# Mutating a nanobody against a Chloropicon E2 enzyme

The starting design is a nanobody modelled against a helix and neighbouring loops of a ubiquitin-conjugating enzyme E2 from Chloropicon.

Target: MANIPRSFRLLEELERAEKGQVDGTISYGLDQEDDVNLVHWVASIMDRNGDLHSLKLECSPEYPNKPPKVYFTPRIDNKHVLPDGQVNTNFWMIKDWNSSYSIEKLLKAIRDNIILGRRM

Starting nanobody: QVQLQESGGGLEQPGGSLRLSCATSGVIYLIYIIGWYRQAPGKQRELVATFLPDGETYYADFVEGRFTISRDNAKNTVYLQMNGLRPEDTAVYYCHAFDRGGPGRPLEQYWGQGTQVTVSS

Structure prediction before any mutation:
């Protein structure tokens, strides 16, 4: 059986998000609907106070074999966030990325470990 | 909003050929993926061939170079040329698309009604 193409994987993830079939604190979608290559994504994560944190993601041609690049826009002050807003590639889910992970799973890990600061 | 109508199925001998057509109609705004699945009795529906968003094509391994997907944008039609048909190609063939039915509308999957392909054993 051949592997599912990148575009099928990303379109299924987009469909889930648009149908509200993701965690209620998470929202994501394409930055522009005419981005037919499915490269530029936007996301929001809700914190404990109900405030939204905005992110942008870039999915390379190697997704899901490689993780998206993730940026807080605007930048937040956190040890895992670089001066340009990028989530550092040493963040555990990015460093140890698995092709079975998803945009939702990555956003939940960022929520739990960067935004909420949950005890490990 | 998108409607998909397959045609061209039928009965063939092993080694024979068929050309399937999928006419698209309705409100067509952004088709990300359009192509063909098949489902044999008692089996799960499986991807056969598709156009990808960048205009490239994808074929399942079992196709083994025997099928060719093509399109005629003037006719809003996608074709599957099936050569070297085998009994195991017997299935209902479905046209499938990921599309937005208009600006700002949500992404949805669309399926045709299916066309039967039968290859005698």
């Amino acid at each position: 059986m051949a592997n599912i193409p990148r575009s099928f994987r990303l379109l299924e993830e987009l469909e889930r998000a648009e149908k509200g079939q993701v965690d209620g604190t998470i929202s994501y979608g394409l930055d522009q609907e005419d981005d037919v290559n499915l490269v530029h994504w936007v996301a929001s994560i809700m914190d404990r106070n109900g405030d939204l944190h905005s992110l942008k993601l870039e999915c390379s041609p190697e997704y899901p074999n490689k993780p998206p690049k993730v940026y807080f826009t605007p930048r937040i002050d956190n040890k895992h966030v670089l001066p340009d807003g990028q989530v550092n590639t040493n963040f555990w889910m990015i460093k140890d990325w698995n092709s079975s992970y998803s945009i939702e799973k990555l956003l939940k890990a960022i929520r739990d470990n960067i935004i909420l600061g949950r005890r490990m | 909003q998108v409607q998909l109508q397959e045609s061209g199925g039928g009965l063939e001998q092993p080694g024979g050929s068929l050309r399937l057509s999928c006419a698209t109609s309705g409100v067509i705004y952004l088709i990300y993926i359009i192509g063909w699945y098949r489902q044999a009795p008692g089996k799960q529906r499986e991807l056969v061939a598709t156009f990808l968003p960048d205009g490239e094509t994808y074929y399942a391994d079992f196709v083994e170079g025997r099928f060719t997907i093509s399109r005629d944008n003037a006719k809003n039609t996608v074709y599957l040329q099936m050569n070297g048909l085998r009994p195991e190609d017997t299935a209902v063939y479905y046209c499938h698309a990921f599309d937005r039915g208009g600006p700002g509308r949500p992404l949805e999957q669309y399926w045709g009604q299916g066309t039967q392909v039968t290859v005698s054993s």

Numbering is sequential along each chain, with no antibody scheme. The target's helix presents the hydrophobic residues F8, L11 and L14, which the nanobody covers with its three binding loops: Y32 and I33 from CDR1, T50 from CDR2, and F98 and L107 from CDR3. Framework residues Y37 and L47 join in at F8. Nearby, the binder's R100 forms salt bridges with target E18 and E33, while its L52 and Y58 rest against target P5.

All structures and effects here come from a structure prediction model, and real binding may differ. Each mutant is compared with the parent, meaning the best design so far.

## L107V

Q: In CDR3, L107 lies against target L11, L14 and E15, and its backbone hydrogen bonds to E18. What does the shorter valine do?

A: Predicted binding is about the same, so the parent stays. Valine loses L11 but keeps the other contacts. Elsewhere, binder E108 gains a salt bridge to target K19, while binder Y29 and L30 no longer press against target E33. A smaller hydrophobic residue appears sufficient here.

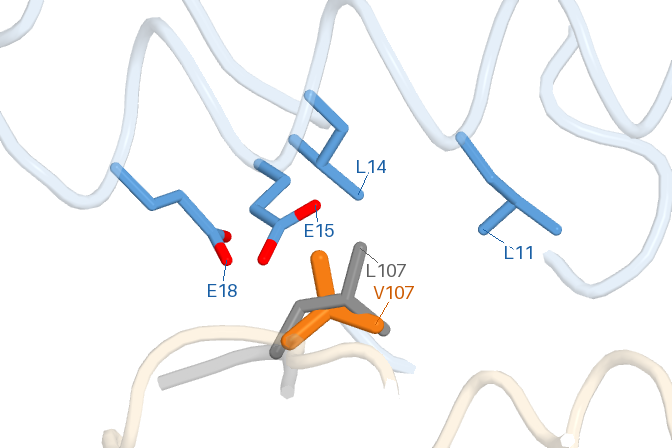
L107V beside target L11, L14, E15 and E18, with the old side chain gray, the new one orange and target residues blue. These views use one predicted model apiece and draw its polar contacts as dashes; only those that persist from model to model count as bonds in the text.

## Y29W and F98Q

Q: Binder Y29 touches and hydrogen bonds to target E33, while F98 covers target F8 and L11. What if they become tryptophan and glutamine?

A: This mutant is expected to be a far weaker binder, and the model cannot place it reliably. Putting a polar amide against hydrophobic residues is a plausible cause, but the tryptophan could also contribute.

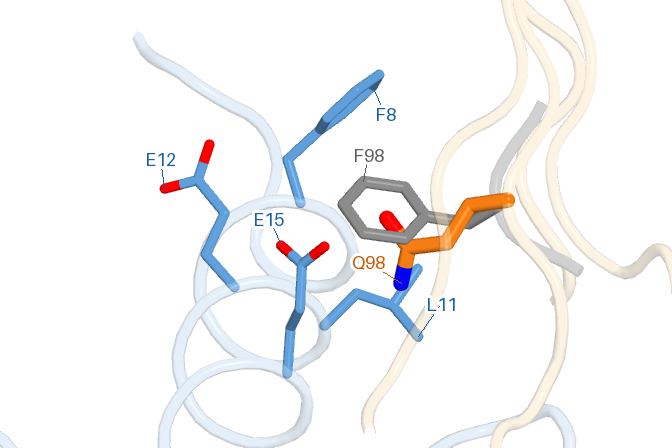
F98Q laid onto the parent's pose, near target F8, L11, E12 and E15.

## I33G and R105G

Q: I33 in CDR1 contacts target S7, F8 and L11, whereas R105 in CDR3 has no consistent partner. What happens without either side chain?

A: Predicted binding is stronger, and this mutant becomes the parent. G33 only grazes target F8, as G105 does target E18. Binder L47 now reaches target P5 and binder E108 pairs with target K19, though Y29 loses its packing against target E33. Glycine may let the loops settle more comfortably, but neither mutation can be credited alone.

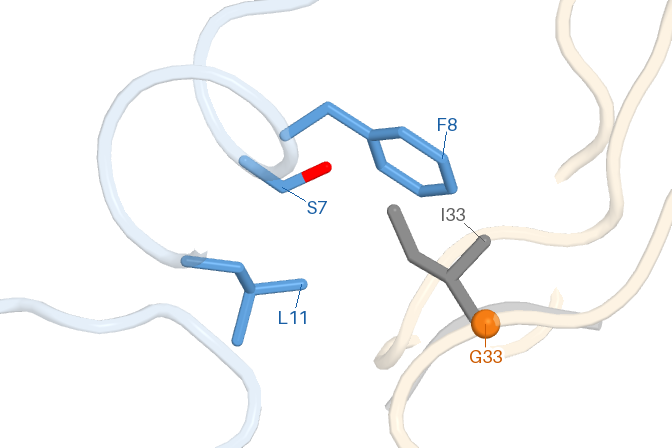
I33G beside target S7, F8 and L11.

## D54W

Q: D54 in CDR2 just brushes target V36 and N37. How does a large aromatic residue fare there?

A: The result is weaker predicted binding. Tryptophan does rest on V36, but binder Y29 loses its hydrogen bond to target E33, and binder Q109 its packing against target E15. The local gain may come at the cost of fit elsewhere.

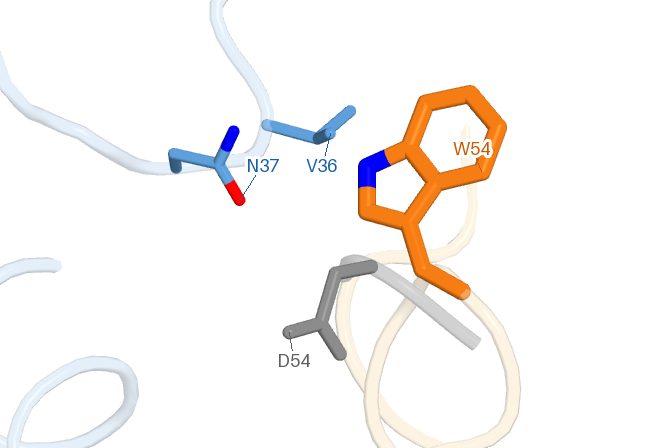
D54W beside target V36 and N37.

## L107K

Q: Binder L107 meets both hydrophobic target residues, L11 and L14, and acidic ones, E15 and E18. Does lysine suit this mixture?

A: Predicted binding is far weaker, with no dependable placement of the nanobody. Burying a charge against the leucines probably costs more than the nearby glutamates repay.

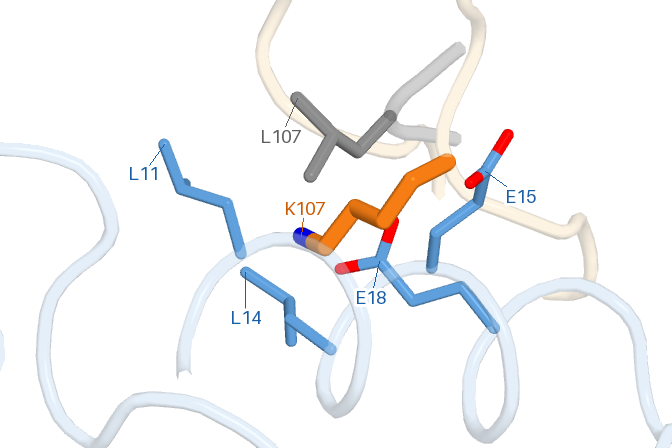
L107K laid onto the parent's pose, near target L11, L14, E15 and E18.

## F98I and R100K

Q: In the parent, F98 covers target F8 and L11, while R100 pairs with target E18 and leans on E33. Can isoleucine and lysine stand in?

A: A far weaker binder is expected. I98 still touches F8 and L11, and K100 keeps the E18 salt bridge, though it loses E33. Binder L30 gains target V36, but binder Y29, L107 and E108 lose their links to target E33, L14 and K19, respectively. Preserving hydrophobicity and charge seems insufficient, although the two mutations' effects cannot be separated.

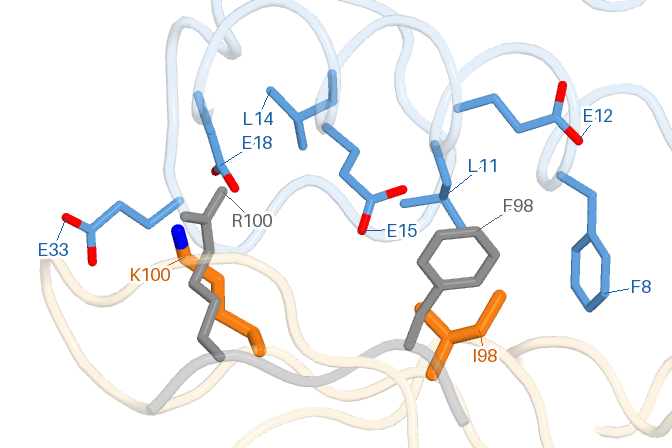
F98I and R100K among target F8, L11, E18 and E33.

## F98H

Q: The ring of binder F98 sits on target F8 and L11. Does histidine's ring serve as well?

A: Predicted binding becomes much weaker, and the model finds no convincing arrangement. Histidine is smaller and more polar, which likely makes it a poor cover for this hydrophobic patch.

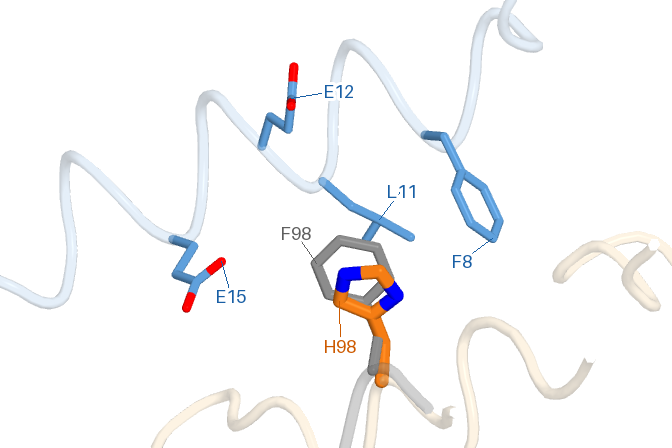
F98H beside target F8, L11, E12 and E15.

## L107Y

Q: Binder L107 fits against target L11, L14 and E15. What does tyrosine do in its place?

A: The mutant is expected to bind far more weakly, and its position on the target is uncertain. Since valine is tolerated, the ring may be too bulky, or its hydroxyl awkward to bury.

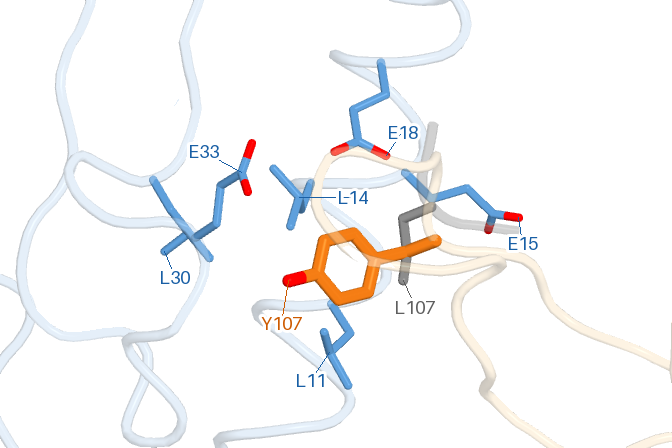
L107Y among target L11, L14, E15, E18, L30 and E33.

## Y32F

Q: Y32 in CDR1 touches target L11 and hydrogen bonds to the backbone of target E33. Does its hydroxyl matter?

A: Predicted binding hardly changes, and the parent keeps tyrosine. Phenylalanine gives up the hydrogen bond but contacts target L11 and L38, while binder E108 loses its salt bridge to target K19. The ring seems to do most of the work.

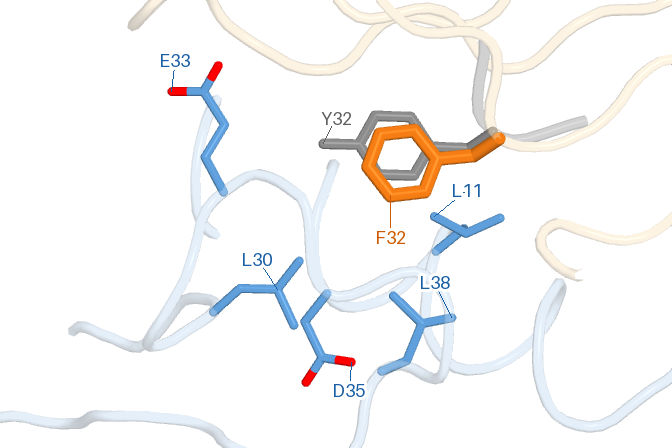
Y32F beside target L11, E33 and L38.

## R100I

Q: Binder R100 forms a salt bridge with target E18 and lies against E33. What follows from swapping it for isoleucine?

A: Much weaker binding is predicted, without a well-defined complex. A short, uncharged side chain cannot pair with either glutamate, so this acidic site probably needs arginine's charge, its reach or both.

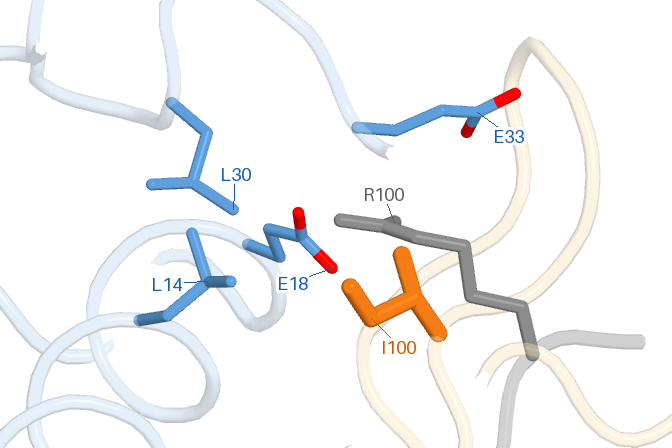
R100I laid onto the parent's pose, near target L14, E18, L30 and E33.

## F98L

Q: Binder F98 makes hydrophobic contact with target F8 and L11. Is leucine, also hydrophobic, an equivalent?

A: It is expected to give a far weaker binder, with no clear docking position. Taken with the histidine mutant, this suggests that the site needs a broad ring that is also nonpolar.

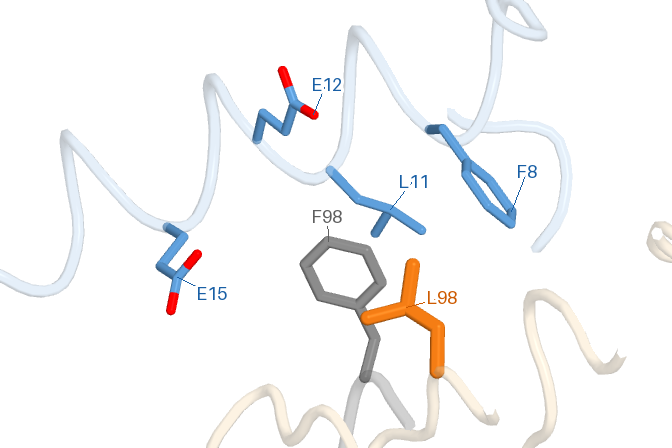
F98L beside target F8, L11, E12 and E15.

## Y32G and E108R

Q: Binder Y32 contacts target L11 and the E33 backbone. E108 in CDR3 pairs with target K19 but sits near the like-charged E15. What do glycine at 32 and arginine at 108 bring?

A: Predicted binding is far weaker, and the complex is unresolved. Glycine removes the ring from L11, while arginine could repel K19 even as it attracts E15. Either mutation could be responsible.

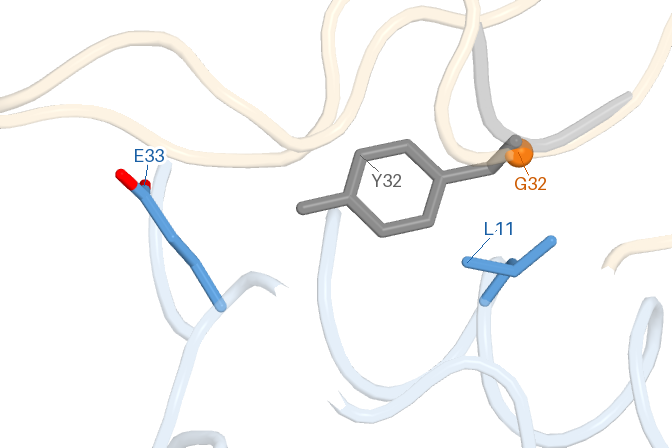
Y32G laid onto the parent's pose, near target L11 and E33.

## T50F

Q: T50 in CDR2 touches target F8. What happens when that ring is offered another phenylalanine?

A: The model predicts much weaker binding and cannot seat the nanobody with confidence. Other binder residues already surround F8, so there is probably no room for another ring.

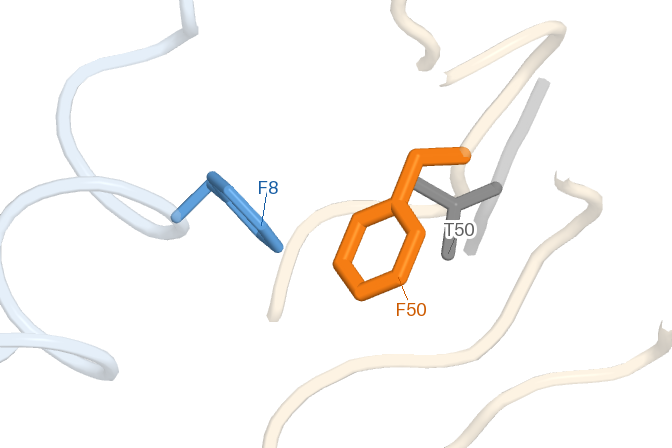
T50F beside target F8.

## Y32T

Q: Binder Y32 rests on target L11 and hydrogen bonds to the E33 backbone. Can threonine, which also has a hydroxyl, take over?

A: This mutant is expected to be a much weaker binder, and no reliable orientation emerges. Threonine is likely too short to fill the space. Phenylalanine's tolerance here also points to the ring as the important feature.

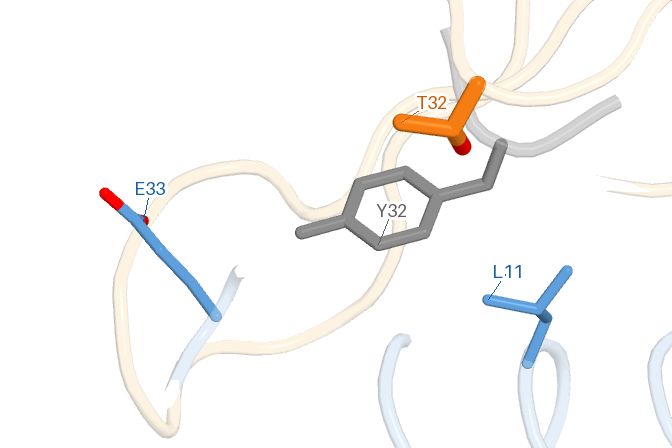
Y32T laid onto the parent's pose, near target L11 and E33.

## T50V

Q: Binder T50 sits against target F8. What does valine, similar in shape but with a methyl replacing the hydroxyl, change?

A: Predicted binding is weaker. Valine still touches F8, and binder Y29 regains packing against target E33, so the contacts do not explain the decline.

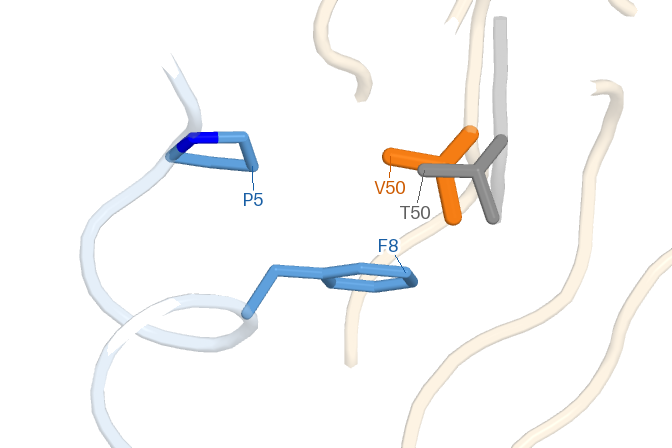
T50V beside target P5 and F8.

## L107P

Q: Binder L107 contacts target L11, L14 and E15, with a backbone hydrogen bond to E18. How does proline compare?

A: Predicted binding is essentially unchanged, and leucine stays. Proline, which has no backbone NH, loses the hydrogen bond but keeps the packing. Binder F98, R100 and P106 gain contacts with target E12, L14 and K19, respectively. Meanwhile, binder Y29 and Y32 lose hydrogen bonds to target E33, and P53 leaves target V36. As with valine, compact nonpolar contact seems enough.

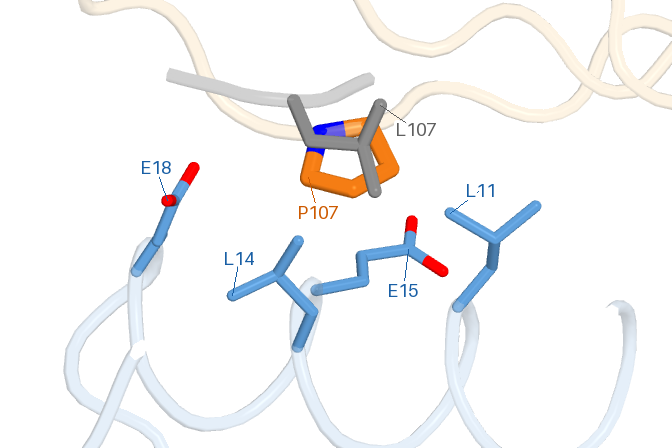
L107P beside target L11, L14, E15 and E18.

## L30R

Q: The binder's L30, in CDR1, lies against target E33. What does arginine do here?

A: The mutant is expected to be a stronger binder and becomes the parent. R30 rests against target D34 instead. A positive side chain plausibly suits this acidic loop better than leucine, although no salt bridge from R30 appears in the model.

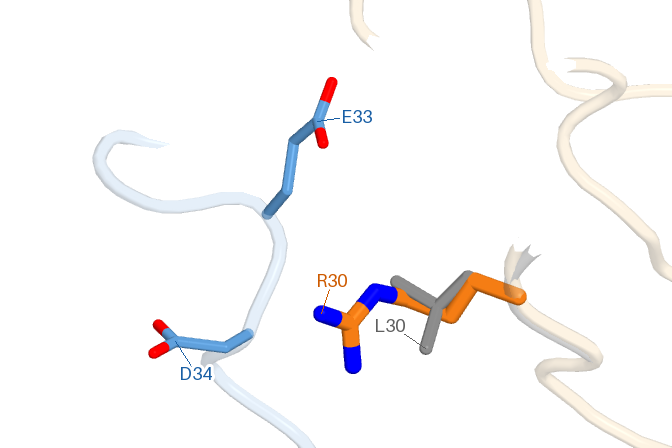
L30R beside target E33 and D34.

## P53R and L107R

Q: P53 in CDR2 touches target S7 and V36, and binder L107 touches target L11, L14 and E15. What if both become arginine?

A: Predicted binding is far weaker, with no trustworthy placement, so the parent stands. Arginine at 107 may share lysine's difficulty beside the leucines, but replacing the rigid proline could also matter.

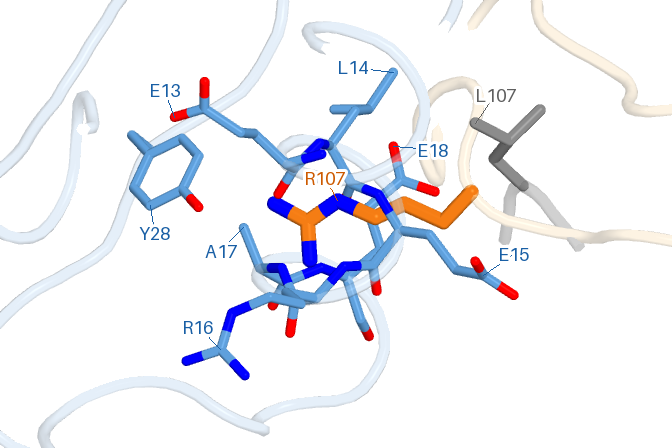
L107R laid onto the parent's pose, near target L14, E15 and E18.

## The resulting design

The best design carries L30R, I33G and R105G. Its predicted binding is far stronger than that of the starting nanobody, though the modelled interface is only moderately confident.

Final nanobody: QVQLQESGGGLEQPGGSLRLSCATSGVIYRIYGIGWYRQAPGKQRELVATFLPDGETYYADFVEGRFTISRDNAKNTVYLQMNGLRPEDTAVYYCHAFDRGGPGGPLEQYWGQGTQVTVSS

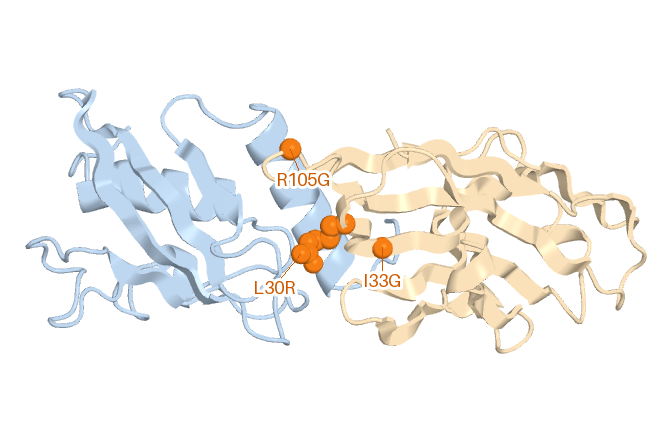
The final complex, with the target pale blue, the binder pale orange and side chains that differ from the start as orange spheres.

## What this target wants from a binder

The predictions favor a closely fitted cover over target F8, L11 and L14. On the binder, that means phenylalanine at 98, an aromatic ring such as tyrosine or phenylalanine at 32, and a modest nonpolar residue at 107, where leucine, valine and proline perform alike. Threonine is preferred at 50. Glycines at 33 and 105 are favored as a pair, with their separate contributions unknown.

Around this core, the predictions favor positive side chains facing the target's acidic residues: arginine at binder position 100 for target E18 and E33, and arginine at 30 beside target D34.

They argue against charge or a bulky ring at binder position 107, even a similar-looking substitute at 98, losing the ring at 32, and isoleucine at 100. Large aromatics at 50 and 54 are also disfavored, despite the hydrophobic target residues within their reach.